User: How does this starting minibinder sit on its target, a peptidase inhibitor family I36 protein from Actinomycetes?

Binder: MILHFPMPKNATKAERKEVMKKAREYVKENFDDDSLKWVFIDEDGKVVGPAIGDIMFAHEPENV

Target: MTKKLHAALVTAAAAAALLAAPGASAQAVADGYDRCPADHYCLFSGLDGTGDIVALQDDTPNLAAVGMDDRAKSDWNRTGYWINLWSDADYTGCMAVTSPGGKGNFFSSFRDFFSSVEIDEPNGMSC

The two are predicted to dock like this:
């Protein structure tokens, strides 16, 4: 008995080709932005809500702690508040804003650029 | 009137911060208008970062 029984039954693996019904799996994966829960601010490492996601409900002084430092390319602000996005940790450096309900791709100057986030009213500015 | 400032397409994060800082200093020193519109423009003529007064905006409303 030489483990060949396992190799000979590789034809049962043909049924495995049916496990990933493309239509169902593709539709579940295709809702990039829809992964963002209500009342959260979400950052995405890809354009159009693709890639890795972090979902935030509070000020986040260091995006590296959640794996999103200098990686975000799109967002969805489901919080109802303005969001201050800072180039450096601890709410320092250059700041840009996303409006309440805002969703979409960052301007290219701001892709892979942010290191901290405040969920707060914009008060003017930095750099 | 909308002021245009160049932003290199391949600028590093540190270079982008410096360009942003210099543009904001220029606007502050030469214009007393919190509603002044200004933008960063890349080598292809694409707007890559708009601002009004002291506030920069992270993304465009849907499309640029």
């Amino acid at each position: 008995m030489t483990k060949k029984l396992h190799a000979a039954l590789v034809t049962a693996a043909a049924a495995a080709a049916l496990l990933a019904a493309p239509g169902a799996s593709a539709q579940a994966v295709a809702d990039g932005y829809d992964r963002c829960p209500a009342d959260h601010y979400c950052l995405f490492s890809g354009l159009d809500g693709t890639g890795d996601i972090v979902a935030l409900q509070d000020d986040t002084p260091n995006l590296a702690a959640v794996g999103m430092d200098d990686r975000a390319k799109s967002d969805w602000n489901r919080t109802g508040y303005w969001i201050n996005l800072w180039s450096d940790a601890d709410y320092t450096g250059c700041m840009a804003v996303t409006s309440p309900g805002g969703k979409g791709n960052f301007f290219s100057s701001f892709r892979d650029f942010f290191s901290s986030v405040e969920i707060d009213e914009p008060n003017g500015m930095s750099c | 009137m909308i002021l245009h400032f160049p932003m290199p397409k391949n600028a590093t994060k540190a270079e982008r911060k410096e360009v942003m800082k210099k543009a904001r200093e220029y606007v502050k020193e030469n214009f007393d208008d919190d509603s002044l519109k200004w933008v960063f423009i890349d080598e292809d003529g694409k707007v890559v970062g708009p601002a009004i007064g002291d506030i920069m905006f992270a993304h465009e409303p849907e499309n640029v």

Model: The binder's first helix lies against target Phe113 and Cys94, with Lys13 and Lys17 forming salt bridges to target Asp70 and Asp88. Binder Val48, Met56 and Ala58 make backbone hydrogen bonds, and His59 reaches target Asp75. Throughout, residues numbered 70 or higher are the target's, and the rest are the binder's. All structures and binding outcomes here are computed predictions, not measurements.

User: What does Met20→Phe/Val48→Leu do?

Model: Met20 rests against Cys94, Ser109, Phe110 and Phe113, while Val48 pairs with the Ser109 backbone. The variant is predicted to weaken binding. Phe20 keeps the same neighbours, but Leu48 loses the backbone pairing, which may be the cost.

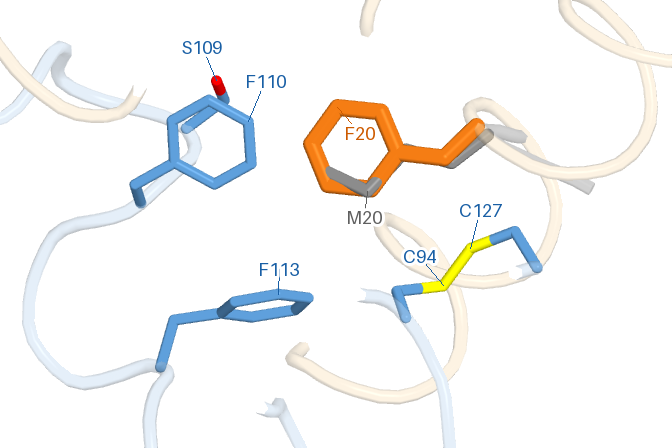
Met20→Phe near target Cys94, Phe110 and Phe113, with the old side chain gray, the new one orange and target residues blue. Each close-up shows one of several predicted models, with close polar atoms joined by dashes; the text counts only contacts that most of the models share.

User: And Gly49→Gln/Ala58→Val/His59→Ile?

Model: Gly49 only grazes the target, Ala58 nestles against Phe106 and Phe114, and His59 hydrogen-bonds to Asp75. This variant is far less likely to bind, by the model. It has no reliable placement, so crowding and loss of the polar contact are only possible explanations.

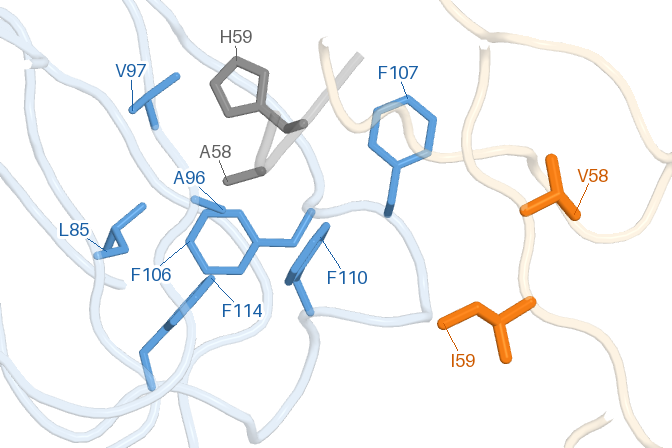
His59→Ile/Ala58→Val overlaid on the earlier pose, near target Val97, Phe106 and Phe114.

User: What about Lys13→Phe/Arg16→Trp?

Model: Besides its salt bridge, Lys13 hydrogen-bonds to Ser115 and the backbones of Ser87 and Phe113. Arg16 bonds to the Ser109 and Arg111 backbones. The pair is expected to reduce affinity sharply. No trustworthy pose emerges, but aromatic rings probably cannot reproduce that polar network.

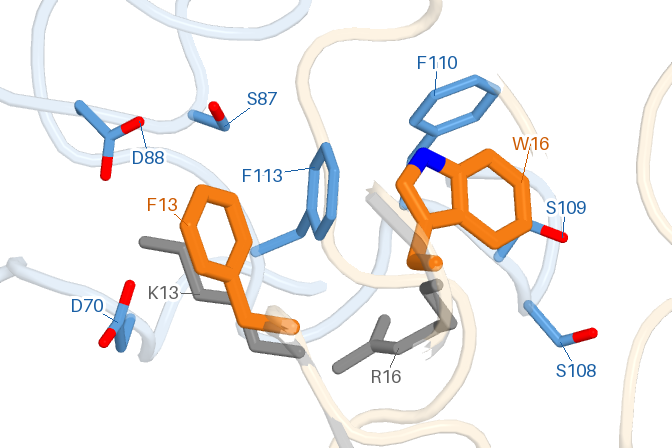
Lys13→Phe/Arg16→Trp overlaid on the earlier pose, near target Asp70, Ser109 and Phe113.

User: How does Gly49→Ala/Ile55→Glu fare?

Model: Gly49 brushes Phe107, Ser109 and Phe110, and Ile55 lies against Val97. The variant is predicted to strengthen binding and becomes the incumbent. Ala49 meets Phe110, plausibly filling a small gap with its methyl group, while Glu55 hydrogen-bonds to Asn123. Either could account for the gain.

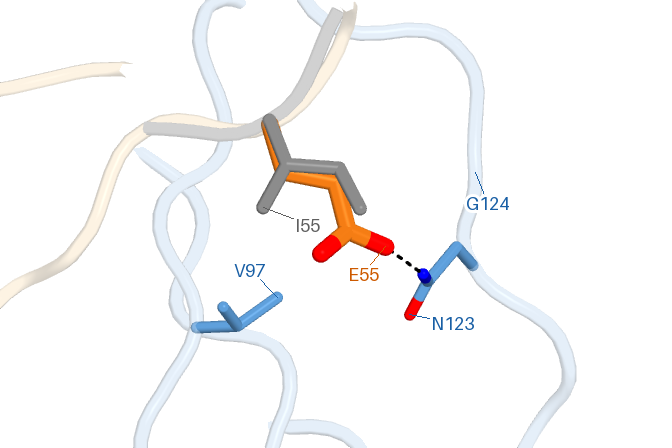
Ile55→Glu beside target Val97, Asn123 and Gly124.

User: What happens with Lys17→Arg/Lys21→Val/Ala49→Gly?

Model: Lys17 pairs with Asp88 and touches Ser87, Cys94 and Phe113. Lys21 contacts Cys127, and Ala49 contacts Phe110. This is expected to be a weaker binder than the incumbent. The salt bridge and Cys127 contact survive, but Arg17 leaves Phe113 and Gly49 scarcely reaches Phe110, suggesting poorer packing against those rings.

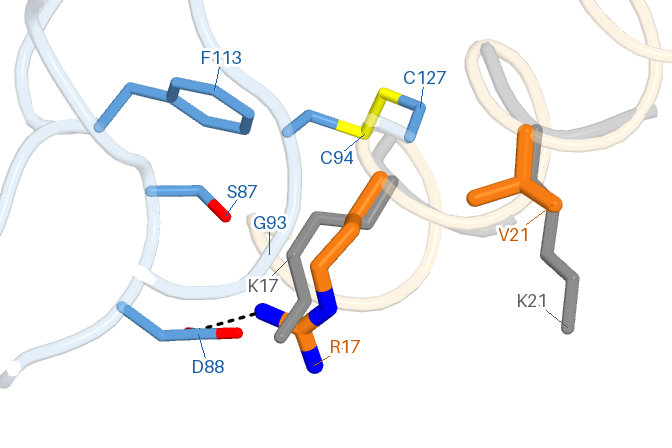
Lys17→Arg/Lys21→Val near target Asp88, Phe113 and Cys127.

User: And Lys13→Val/Arg24→Phe?

Model: Lys13 holds its network around Asp70, and Arg24 leans on Ser126. The mutations are predicted to weaken binding. Phe24 adds contact with Cys127, but Val13 retains only Phe113, so the missing salt bridge and hydrogen bonds are the likely cause.

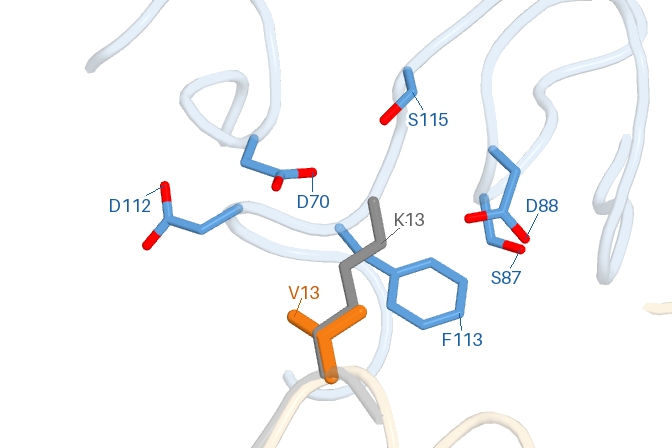
Lys13→Val among target Asp70, Ser87, Phe113 and Ser115.

User: What does Lys21→His/Val48→Leu give?

Model: Lys21 touches Cys127, while Val48 both rests against Ser109 and hydrogen-bonds to it. The variant is less likely to bind, by the model. His21 gains a bond to the Cys127 backbone, but Leu48 keeps only its backbone pairing. Leucine again seems to fit Ser109 less well.

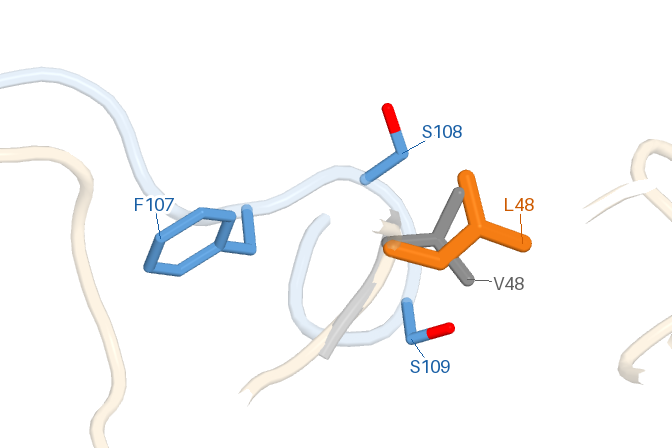
Val48→Leu beside target Phe107, Ser108 and Ser109.

User: How about Met20→Leu/Phe31→Tyr/His59→Gln?

Model: Met20 touches Cys94, Phe110 and Phe113, Phe31 has no lasting target contact, and His59 here hydrogen-bonds to Asp75 and Thr98. The combination is expected to enhance affinity and becomes the incumbent. Gln59 keeps the Asp75 bond and adds bonds to the Gly102 and Lys103 backbones. Leu20 loses Phe110, and Tyr31 stays uninvolved. Glutamine's amide, both donor and acceptor, is a plausible contributor, though its effect is not isolated.

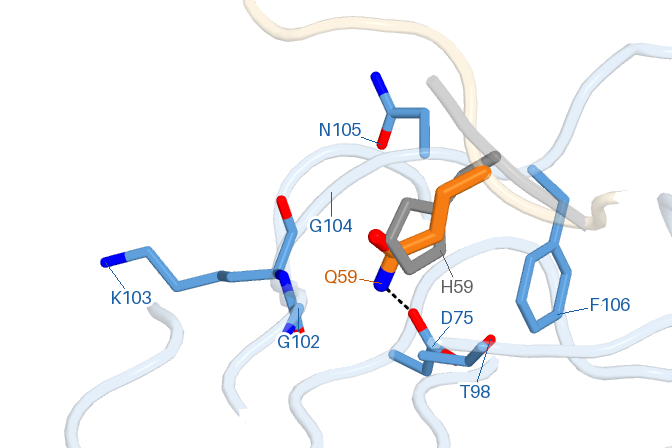
His59→Gln near target Asp75, Thr98, Gly102 and Lys103.

User: What follows from Val48→Ile/Asp54→Lys?

Model: Val48 bonds through its backbone to Ser109, as Asp54 does to Ser126. This is expected to be a much weaker binder. Ile48 keeps its hydrogen bonds but loses its packing, and Lys54 hardly reaches Ser126. The charge reversal may matter, but these contacts do not fully explain so large a drop.

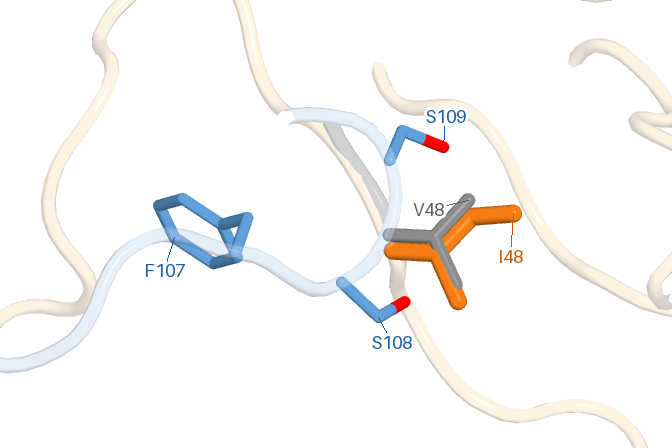
Val48→Ile alongside target Phe107, Ser108 and Ser109.

User: And Pro50→Ala/Glu55→Ile?

Model: Pro50 sits against Phe107, and Glu55 now merely skims Val97. The variant is more likely to bind, by the model, and becomes the incumbent. Ala50 keeps Phe107, the restored Ile55 meets Asn123, and Leu20 regains Phe110. Both mutations lie in strands, which may benefit from losing proline and gaining isoleucine.

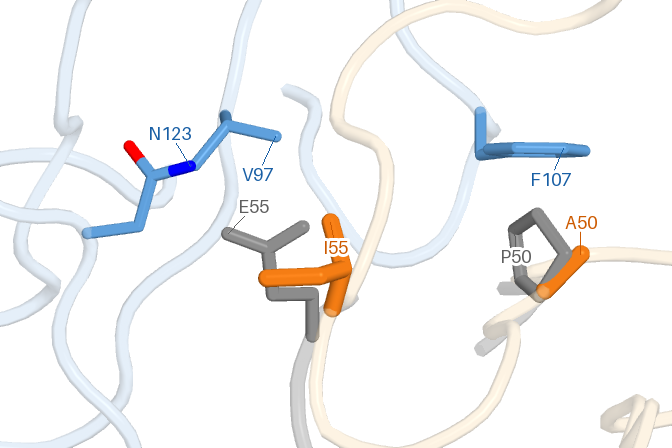
Glu55→Ile/Pro50→Ala near target Val97, Phe107 and Asn123.

User: What about Lys17→Phe/Ala58→Glu?

Model: Lys17 pairs with Asp88, and Ala58 faces Phe106 and Phe114. The variant is predicted to weaken binding greatly. Phe17 forfeits the salt bridge. Glu58 gains contacts with Leu85 and Thr98 but brings negative charge close to Asp75, while Gln59 loses Gly102. Lost attraction and new repulsion probably combine.

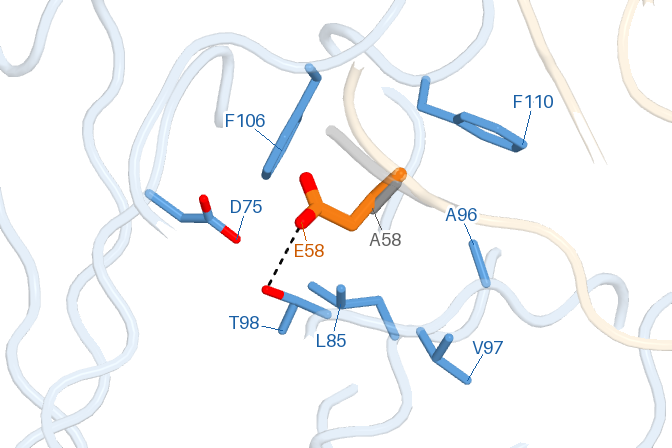
Ala58→Glu among target Asp75, Leu85, Thr98 and Phe106.

User: How does Leu20→Phe/Met56→Phe compare?

Model: Leu20 contacts Cys94, Phe110 and Phe113. Met56 touches Ala96 and Phe110 and pairs with the Val97 backbone. Predicted binding is essentially unchanged, so the incumbent stays. The rings preserve those contacts and Phe20 adds Ser109, suggesting room for extra bulk but little reward.

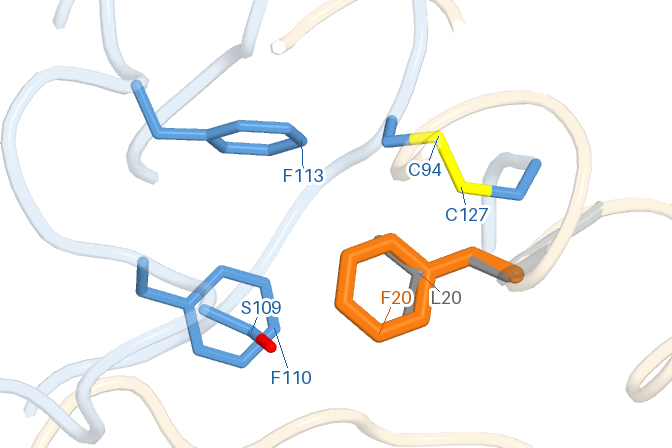
Leu20→Phe near target Cys94, Ser109, Phe110 and Phe113.

User: And Arg16→Ile/Val47→Pro/Ala49→Leu?

Model: Arg16 bonds to the Ser109 and Arg111 backbones, Val47 grazes Phe107, and Ala49 touches Phe110. These mutations are expected to reduce affinity. Pro47 stays peripheral and Leu49 reaches further, but Ile16 cannot make arginine's hydrogen bonds, and Val48 loses a bond to Ser109. The polar losses may outweigh the added packing.

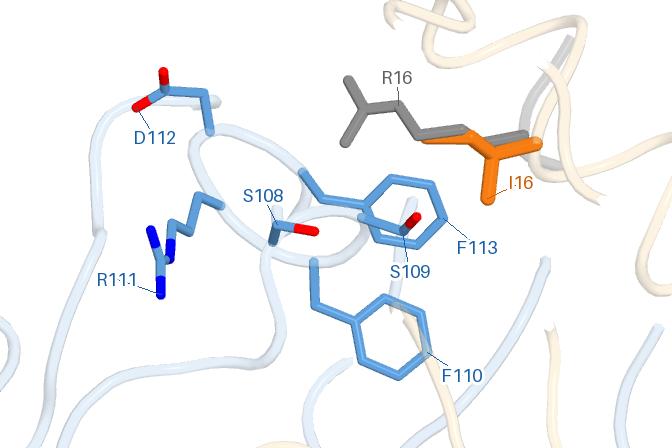
Arg16→Ile beside target Ser109, Arg111 and Phe113.

User: What does Lys13→Leu/Phe57→Tyr/Glu60→Trp do?

Model: Lys13 pairs with Asp70, and Phe57 makes only glancing contact. Glu60 now has a salt bridge to Arg111 and a backbone bond to Asn105. The variant is expected to be a weaker binder. Tyr57 settles against Trp82 and Val97, but Leu13 keeps only Phe113 and Trp60 only Phe107, probably a poor exchange for the salt bridges.

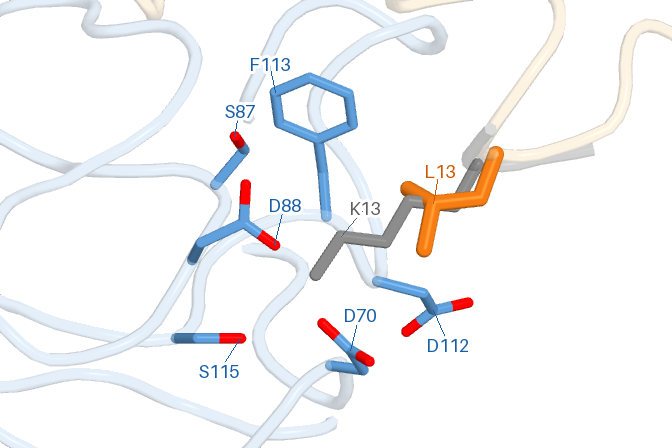
Lys13→Leu near target Asp70, Ser87, Phe113 and Ser115.

User: How about Met7→Glu/Val48→Ile?

Model: Met7 lightly brushes Ser109, the hydrogen-bond partner of Val48. The variant is far less likely to bind, by the model. Glu7 gains a bond to Ser109, while Ile48 retains only backbone pairing. Both Ile48 variants fall steeply, which casts suspicion on isoleucine, although neither tests it alone.

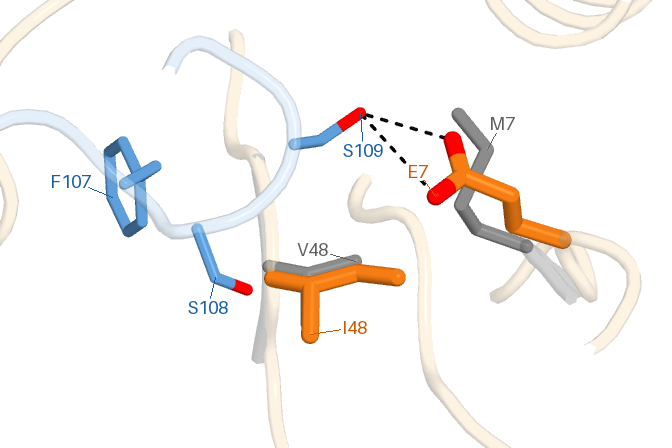
Val48→Ile/Met7→Glu around target Phe107, Ser108 and Ser109.

User: And Met7→Ser/Ala50→Val/Gln59→Thr?

Model: Met7 skims Ser109, Ala50 touches Phe107, and Gln59 bonds to Asp75, Gly102 and Lys103. The variant is predicted to weaken binding. Ser7 and Val50 keep similar contacts, but Thr59 touches only Phe106, and Glu60 loses its bonds to Asn105 and Arg111. Threonine is probably too short to reach glutamine's partners.

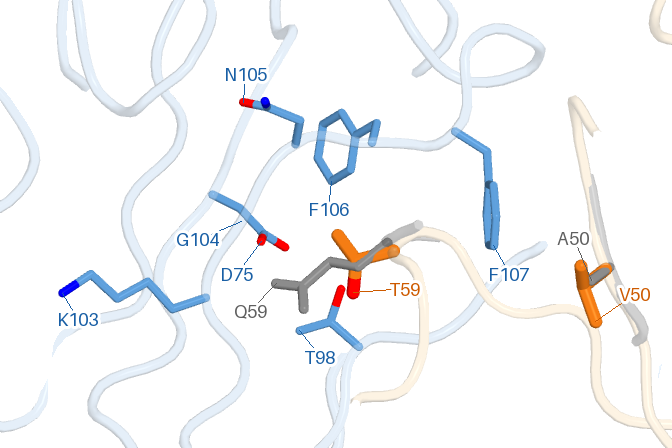
Gln59→Thr/Ala50→Val near target Asp75, Lys103, Phe106 and Phe107.

User: Which design comes out best?

Model: The best is the incumbent: MILHFPMPKNATKAERKEVLKKAREYVKENYDDDSLKWVFIDEDGKVVAAAIGDIMFAQEPENV

It carries Met20→Leu/Phe31→Tyr/Gly49→Ala/Pro50→Ala/His59→Gln, with position 55 back at isoleucine. Its interface is confidently modelled, and it is expected to be a much stronger binder than the starting design.

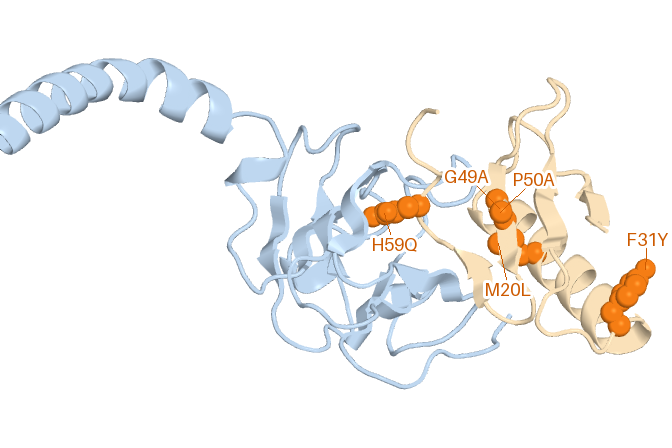
The whole final complex, with the target pale blue, the binder pale orange and side chains that differ from the start as orange spheres.

User: What does this target want from a binder?

Model: On the helix, the predictions favor Lys13 and Lys17 facing target Asp70 and Asp88, Arg16 donating hydrogen bonds to the target backbone, and a hydrophobic residue at 20 against Cys94 and Phe113. In the strands, they favor valine at 48 beside Ser109, alanines at 49 and 50 against Phe110 and Phe107, and hydrophobic residues at 55 and 56. In the following loop, they favor a small Ala58, Gln59 linking Asp75 to the nearby backbone, and Glu60 facing Arg111.

They disfavor trading those charged contacts for hydrophobic ones, leucine or isoleucine at 48, bulk or negative charge at 58, and branched side chains at 59. Because the mutations come in groups, each single-position preference remains an inference.